Scientist: The target is the archaeal DNA-directed RNA polymerase subunit Rpo4: MIGKEILEEKIIPQAEVREILEEILKNEEEPVYEQKVTLDFLRKFVKISREDAEKAIKELLNLSEKIKPKIAVKLVDLLPSDEDEVRAVFAKERFTLTNDEVGEILKVLDKYRPK

The starting design is a 73-residue minibinder: SKETEEAIQKFLTQAAYVAVIFGENEKAREAFRKFVELAKKVIEGEVDEELLEEMESHLSEALEVLKKELEKN

This is the structural model for those sequences.
């Protein structure tokens, strides 16, 4: 069951879960109220498309071995806009990003950042 | 505020998962319903620390129930 996999192991960006909810509600004869409100909540705050989120994640993963899938998803969900915000995403890691590495991350995020 | 933005981001991720997986579990659905009623206020722009704390409490309850259910199966 897809829901169980999401809870236990999958690392899925917010934009993808939003699309999953859109598909669920599109096909339901009896829409679930809590899902409708959650979709409204996601639409209010999550503006990146699923496609752009996937592209951004792939590019981030290719920048450095320091960027694991969980971190890449977090970067795309948060879309940090400056150096301090990027570094905050890595605050619990045992390494420090160089200024060049932060700059490369910001360039990828800016490419896919919604207007 | 920064703390408010961080709380909302956490809720977006967790609520999205719960909304997909809560299924037929009545305890999880009831807790999640309480969360979504408060989330409607956030959608309307009503946000304060007490609201966010209540939202976190209800969402955590729903997640806890669902995690136990999935581990049993």
């Amino acid at each position: 069951m897809i829901g169980k996999e999401i809870l236990e192991e999958k690392i899925i960006p917010q934009a993808e879960v939003r699309e999953i909810l859109e598909e669920i509600l599109k096909n339901e004869e009896e829409p679930v109220y809590e899902q409708k409100v959650t979709l409204d909540f996601l639409r209010k705050f999550v503006k990146i498309s699923r496609e752009d989120a996937e592209k951004a994640i792939k590019e981030l993963l290719n920048l450095s071995e320091k960027i694991k899938p969980k971190i890449a998803v977090k970067l795309v969900d948060l879309l940090p806009s400056d150096e301090d915000e990027v570094r905050a995403v890595f605050a619990k890691e045992r390494f420090t990003l160089t200024n060049d590495e932060v700059g490369e991350i910001l360039k990828v995020l800016d490419k896919y950042r919604p207007k | 505020s920064k703390e408010t933005e961080e709380a909302i981001q956490k809720f977006l991720t967790q609520a999205a998962y719960v909304a997909v997986i809560f299924g037929e579990n009545e305890k999880a659905r009831e807790a999640f319903r309480k969360f979504v009623e408060l989330a409607k206020k956030v959608i309307e722009g009503e946000v304060d620390e007490e609201l966010l704390e209540e939202m976190e409490s209800h969402l955590s309850e729903a997640l806890e129930v669902l995690k136990k259910e999935l581990e049993k199966n």

How does it sit?

Colleague: Its first two helices lie against a largely helical surface. Helix 1 meets target Gln14, Val17, Leu21 and Leu42, helix 2 meets Tyr33, Glu34 and Val37, and both reach Phe41 and Phe45. Every structure and outcome here is computed, with no laboratory measurement. Each mutant is compared with the template, the best design so far.

Scientist: Binder Val42 rests against target Phe41 and Phe45. What's the verdict on valine 42 to tryptophan?

Colleague: Unfavourable, with much weaker predicted binding. No reliable binding mode emerges, perhaps because the large indole cannot fit against those rings.

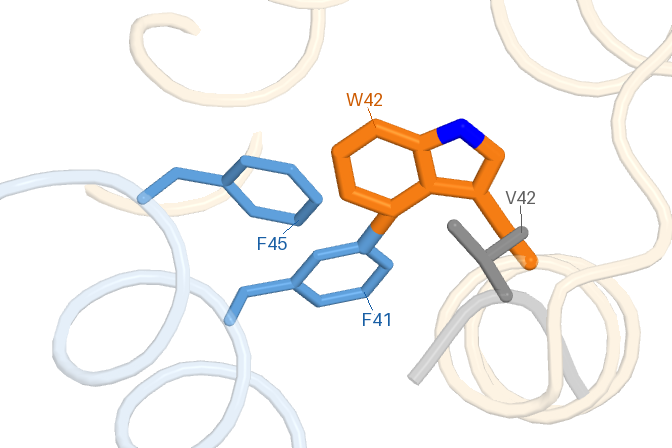
Valine 42 to tryptophan beside target Phe41 and Phe45, with the old side chain gray, the new one orange and target residues blue. These views use one predicted model apiece and draw its polar contacts as dashes; the description keeps to bonds found in a majority of the models.

Scientist: Binder Arg29 forms a salt bridge with target Glu34. Is arginine 29 to isoleucine harmful or helpful?

Colleague: Very harmful, the prediction suggests, and the binder's placement becomes uncertain. Isoleucine has no charge to pair with the glutamate, which may explain it.

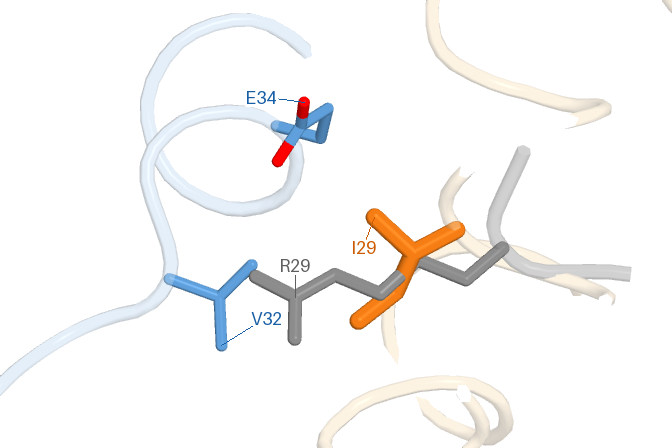
Arginine 29 to isoleucine near target Val32 and Glu34.

Scientist: Binder Ile8 touches target Phe45. Does isoleucine 8 to aspartate give a stronger binder, a weaker one or no change?

Colleague: A far weaker predicted binder, with no dependable complex. Burying a carboxylate against a phenyl ring would cost it its water and offer little in return.

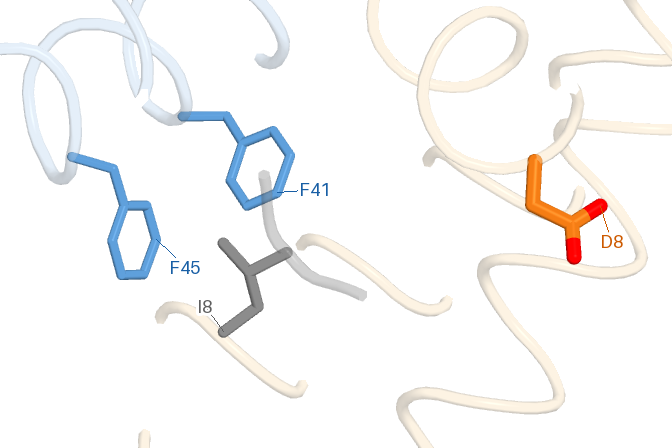
Isoleucine 8 to aspartate near target Phe41 and Phe45.

Scientist: Binder Val20 contacts target Ile20 and Leu21, and binder Arg33 lies against Glu34. Can valine 20 to phenylalanine with arginine 33 to asparagine out-bind the template?

Colleague: No, it is predicted to fall far short, without a settled pose. The ring may crowd its neighbours, or the positive charge near Glu34 may be missed.

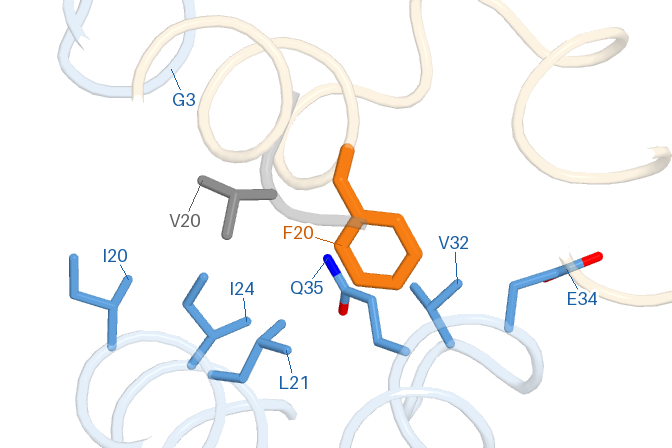
Valine 20 to phenylalanine near target Ile20, Leu21 and Ile24.

Scientist: Binder Ala39 touches target Phe41, and Ile43 touches Asp40 and Phe41. What's the verdict on alanine 39 to aspartate with isoleucine 43 to valine?

Colleague: Strongly unfavourable for predicted binding, and the docking is unresolved. Either the new charge or the shorter side chain could spoil the nonpolar cover over Phe41.

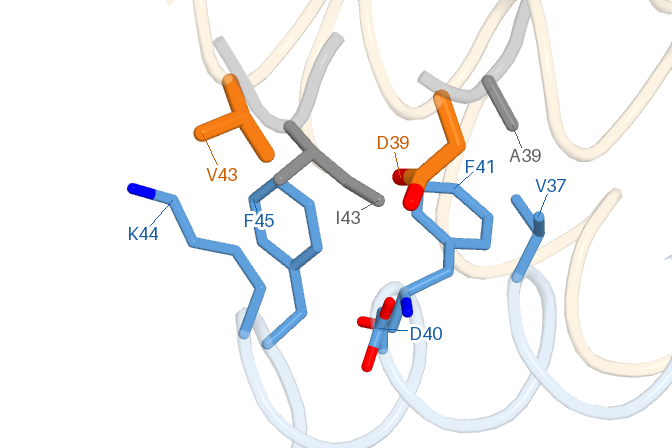
Alanine 39 to aspartate and isoleucine 43 to valine near target Asp40 and Phe41.

Scientist: Binder Ala19 sits against target Leu21 and Thr38, with a backbone hydrogen bond to Gln35. Is alanine 19 to methionine harmful or helpful?

Colleague: Apparently very harmful, as no convincing complex is predicted. A backbone bond requires a close approach, which a long side chain probably obstructs.

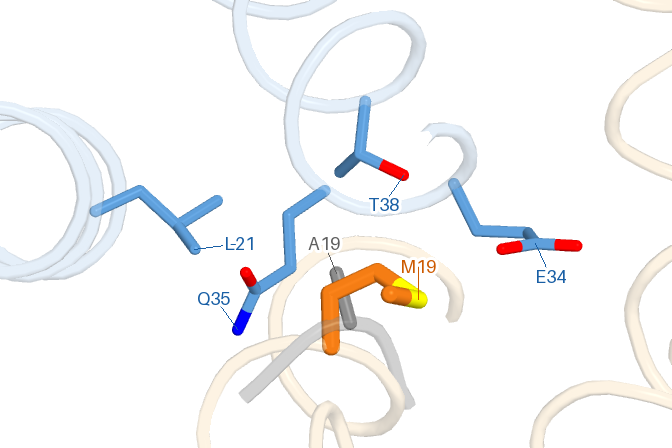
Alanine 19 to methionine near target Leu21, Gln35 and Thr38.

Scientist: Binder Ala16 meets target Val17 and Leu42. Where does alanine 16 to isoleucine belong: stronger, weaker or unchanged?

Colleague: Much weaker, as modelled, with no clear pose. Isoleucine suits those neighbours chemically, so the likelier problem is space.

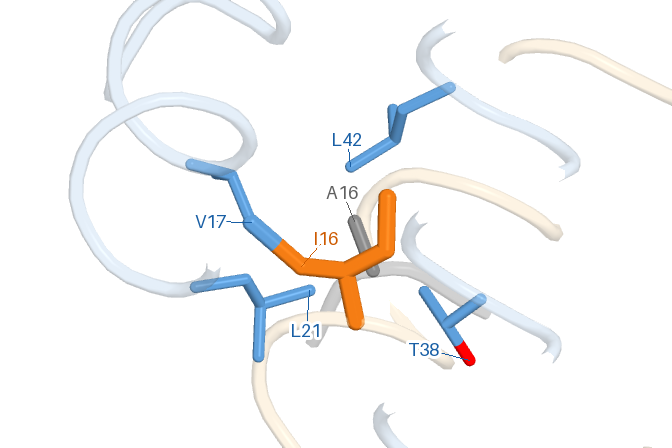
Alanine 16 to isoleucine near target Val17 and Leu42.

Scientist: Take that same Ala16, and Val42 on target Phe41 and Phe45. Can alanine 16 to methionine with valine 42 to isoleucine beat the template?

Colleague: No, predicted binding drops steeply and the placement is doubtful. Both positions grow, so crowding is plausible at either.

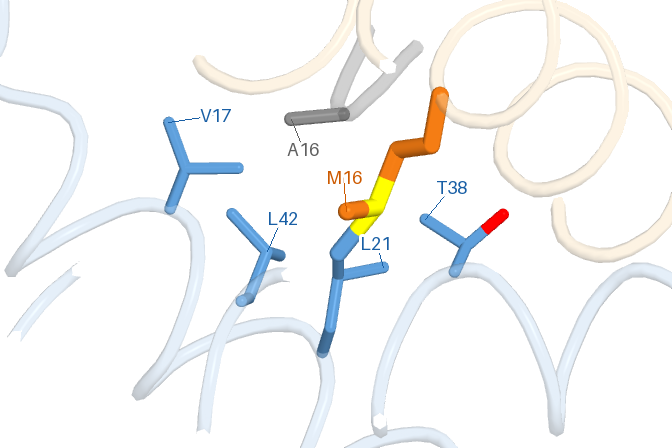
Alanine 16 to methionine near target Val17 and Leu42.

Scientist: Binder Ile43 contacts target Asp40 and Phe41, while Leu66 in helix 3 has no consistent target partner. What's the verdict on isoleucine 43 to tyrosine with leucine 66 to arginine?

Colleague: Unfavourable, with far weaker computed binding and no trustworthy pose. Tyrosine may be too bulky, or arginine may disturb the binder's own fold.

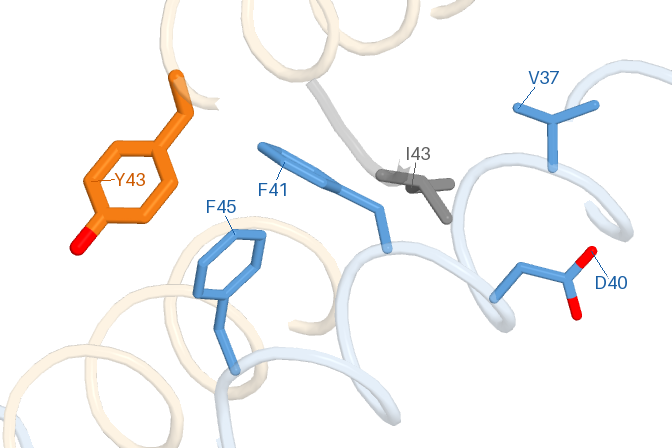
Isoleucine 43 to tyrosine near target Asp40 and Phe41.

Scientist: Binder Tyr17 leans on target Ile6. Does tyrosine 17 to aspartate hurt or help?

Colleague: It is predicted to hurt badly, leaving the arrangement undetermined. A short, charged side chain presumably cannot replace a ring's broad nonpolar contact.

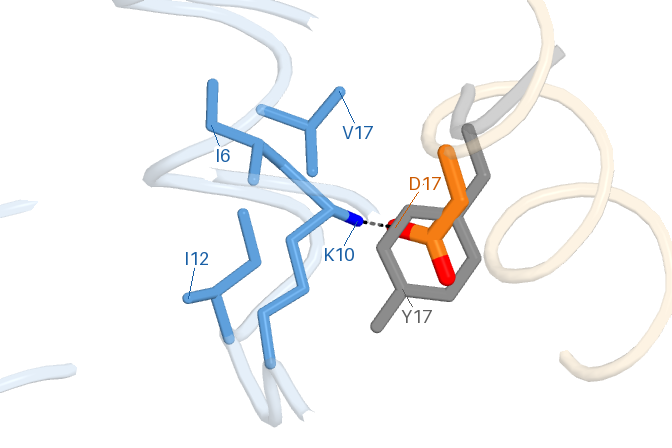
Tyrosine 17 to aspartate near target Ile6, Lys10, Ile12 and Val17.

Scientist: Binder Phe32 lies along target Glu34. Is phenylalanine 32 to tryptophan stronger, weaker or no different?

Colleague: Far weaker in the prediction, with no credible docking. Both are aromatic, so the wider ring's shape may be the trouble.

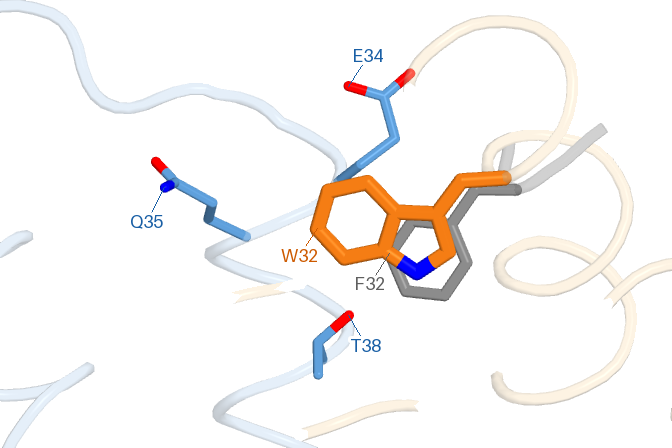
Phenylalanine 32 to tryptophan near target Glu34, Gln35 and Thr38.

Scientist: Binder Glu37 touches and hydrogen-bonds to target Tyr33. Can glutamate 37 to serine out-bind the template?

Colleague: No, it is expected to fall well short. Serine keeps no lasting target contact, probably being too short to reach Tyr33. Binder Ile43 gains a backbone hydrogen bond to target Lys44, which evidently does not compensate.

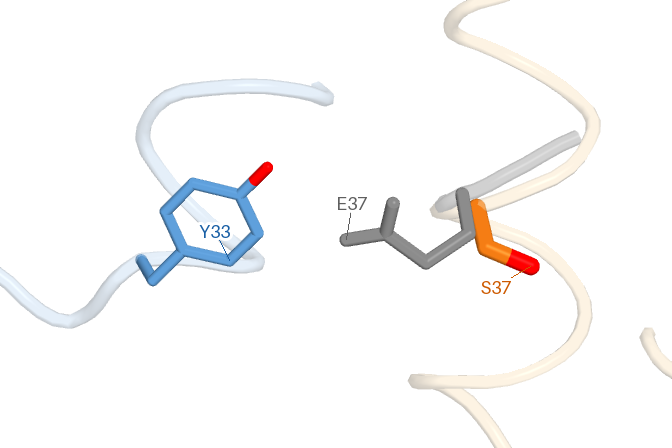
Glutamate 37 to serine beside target Tyr33.

Scientist: Consider Glu37 on target Tyr33 together with Ala19 against Leu21, Gln35 and Thr38. What's the verdict on alanine 19 to glutamate with glutamate 37 to lysine?

Colleague: Very unfavourable by prediction, with no secure pose. Glutamate could crowd position 19, as methionine may have, and lysine cannot accept a hydrogen bond from Tyr33. Their effects can't be separated.

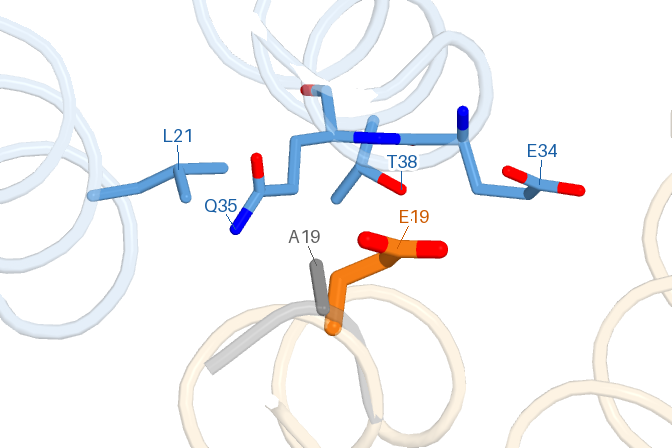
Alanine 19 to glutamate near target Leu21, Gln35 and Thr38.

Scientist: Binder Gln9 hydrogen-bonds to target Gln14 and touches Leu78, while Phe32 contacts Glu34. Is glutamine 9 to histidine with phenylalanine 32 to methionine harmful or helpful?

Colleague: Very harmful, apparently, and the modelled complex is unreliable. Histidine's rigid ring might misalign the bond to Gln14, or methionine might fill the phenyl ring's space poorly.

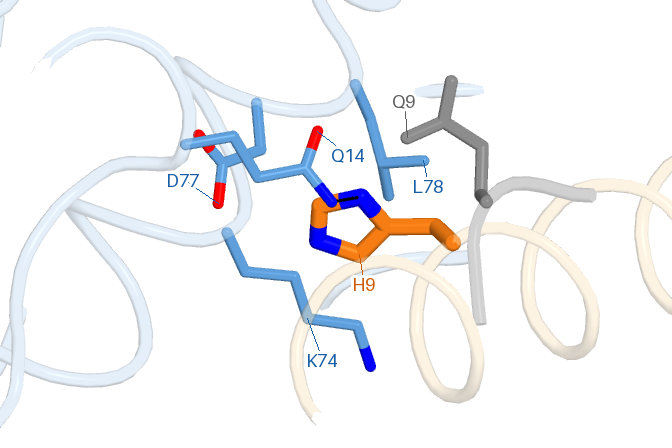
Glutamine 9 to histidine near target Gln14 and Leu78.

Scientist: Binder Ala16 meets target Val17 and Leu42, and Val20 meets target Ile20 and Leu21. Sort alanine 16 to glycine with valine 20 to isoleucine: stronger, weaker or no change?

Colleague: A stronger predicted binder, so both replacements enter the template. Gly16 only grazes target Val17, Thr38 and Leu42. The new isoleucine contacts target Val17, Ile20 and Ile24, and binder Phe32 gains Thr38. Glycine may let the helix settle closer while isoleucine extends the nonpolar contact, but neither can be credited alone.

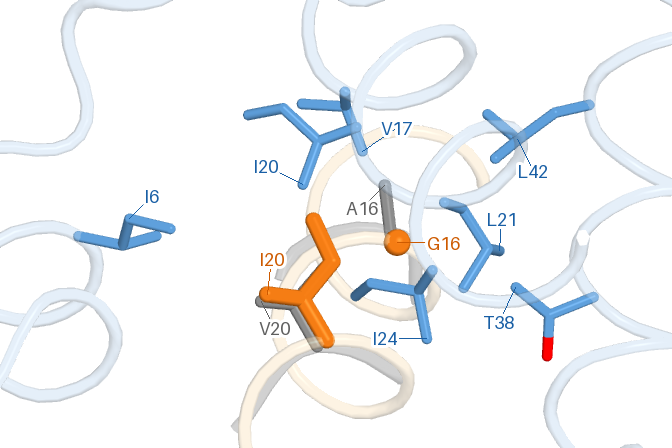
Alanine 16 to glycine and valine 20 to isoleucine near target Val17, Ile20, Ile24 and Leu42.

Scientist: Here binder Glu37 still bonds to target Tyr33, and Val42 still meets Phe41 and Phe45. Can glutamate 37 to glutamine with valine 42 to asparagine beat this template?

Colleague: No, its predicted binding is far weaker and its position unclear. Glutamine may accept the hydrogen bond less well, or polar asparagine may suit the rings poorly.

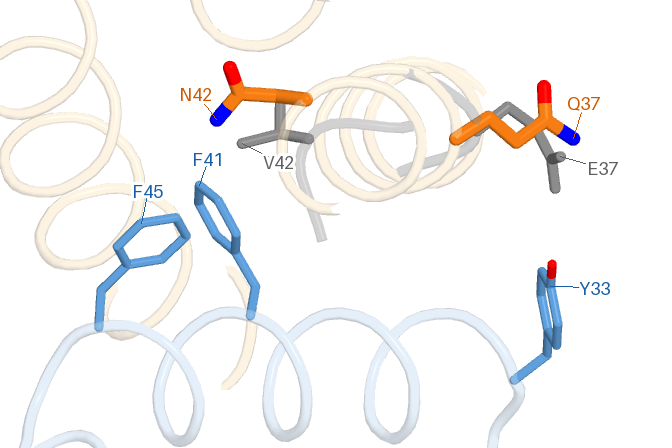
Glutamate 37 to glutamine and valine 42 to asparagine near target Tyr33, Phe41 and Phe45.

Scientist: Binder Ile8 touches target Phe45, while Met55 makes no regular target contact. What's the verdict on isoleucine 8 to valine with methionine 55 to valine?

Colleague: Sharply unfavourable in the prediction, without a well-defined complex. The contacts don't readily explain so large a drop. Val8 may reach Phe45 less well, or Val55 may unsettle helix 3.

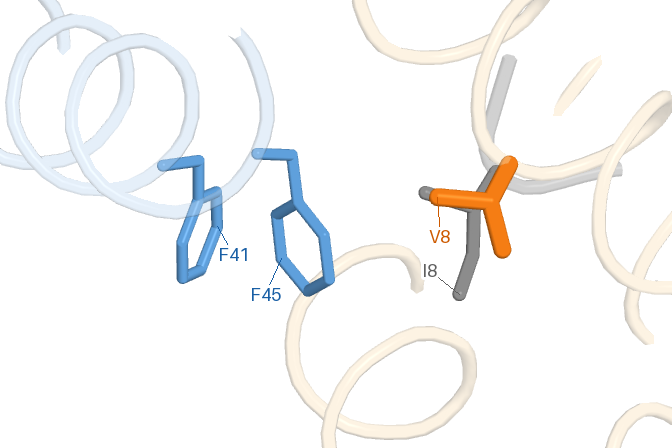
Isoleucine 8 to valine near target Phe41 and Phe45.

Scientist: Binder Leu70 rests on target Lys4 and Leu7. Is leucine 70 to arginine harmful or helpful?

Colleague: Neither, apparently. Predicted binding is about the same, so the template keeps leucine. Arginine just brushes Leu7, binder Ile21 loses target Gly3, and binder Glu37 gains packing against Tyr33. This edge of the interface probably contributes little.

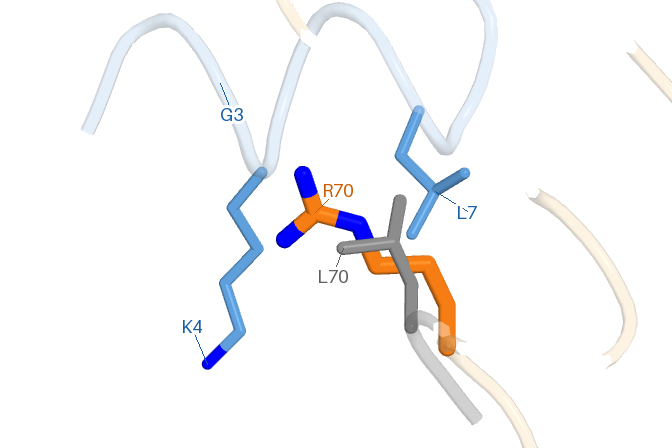
Leucine 70 to arginine near target Gly3, Lys4 and Leu7.

Scientist: Binder Gln9 now bonds to target Gln14 through both backbone and side chain, and touches Leu78. Is glutamine 9 to serine stronger, weaker or unchanged?

Colleague: Stronger, as predicted, and it joins the template. Serine keeps the hydrogen bonding to Gln14 but gives up Leu78. Binder Ile8 and Phe35 gain contact with target Phe41, and binder Lys2 packs against Glu85. The smaller polar side chain may allow a snugger fit.

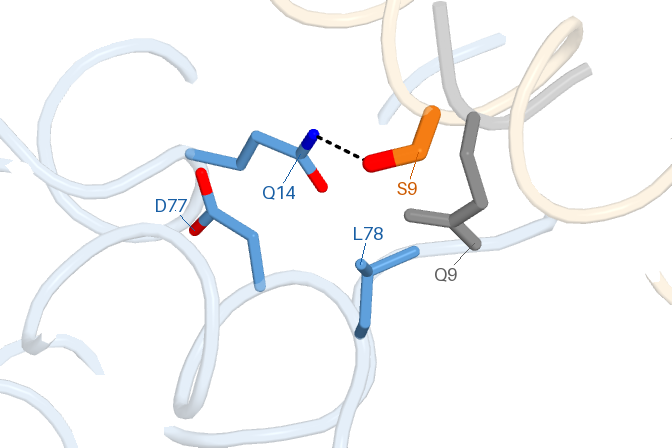
Glutamine 9 to serine near target Gln14, Asp77 and Leu78.

Scientist: Which design is best overall?

Colleague: The one combining glutamine 9 to serine, alanine 16 to glycine and valine 20 to isoleucine: SKETEEAISKFLTQAGYVAIIFGENEKAREAFRKFVELAKKVIEGEVDEELLEEMESHLSEALEVLKKELEKN

Its predicted binding is far better than the starting design's, and its interface is modelled with confidence.

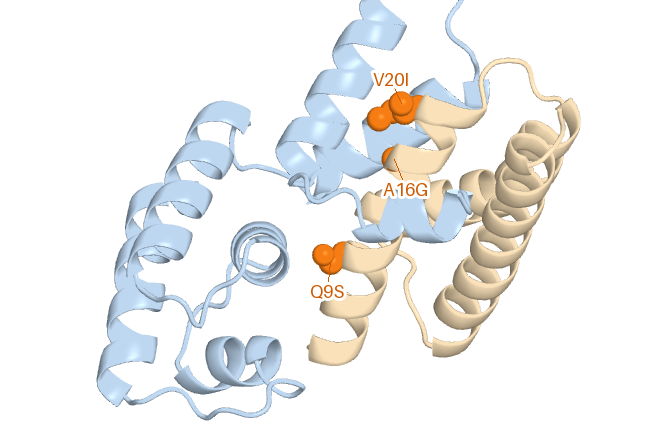
The final complex, with the target pale blue, the binder pale orange and side chains that differ from the start as orange spheres.

Scientist: So what does this target want from a binder?

Colleague: The predictions favour close nonpolar packing around target Phe41 and Phe45, supplied by binder Ile8, Phe11, Leu12, Phe35, Ala39, Val42 and Ile43. They favour very small residues at binder positions 16 and 19, and an aliphatic one at 20 facing target Ile20 and Ile24, though Gly16 and Ile20 are supported only as a pair. Binder Tyr17 offers a ring to target Ile12 and Val17 and bonds to the Lys10 backbone, while Phe32 lies along Glu34.

The preferred polar contacts are binder Ser9 and Thr13 to target Gln14, Arg29 and Arg33 to Glu34, Glu37 and Lys40 to Tyr33, and Lys2 to Glu85, though not all are tested individually. The predictions argue against bulk at 16, 19 or 42, tryptophan at 32, aspartate at 8 or 17, and losing the charge at 29 or the reach at 37.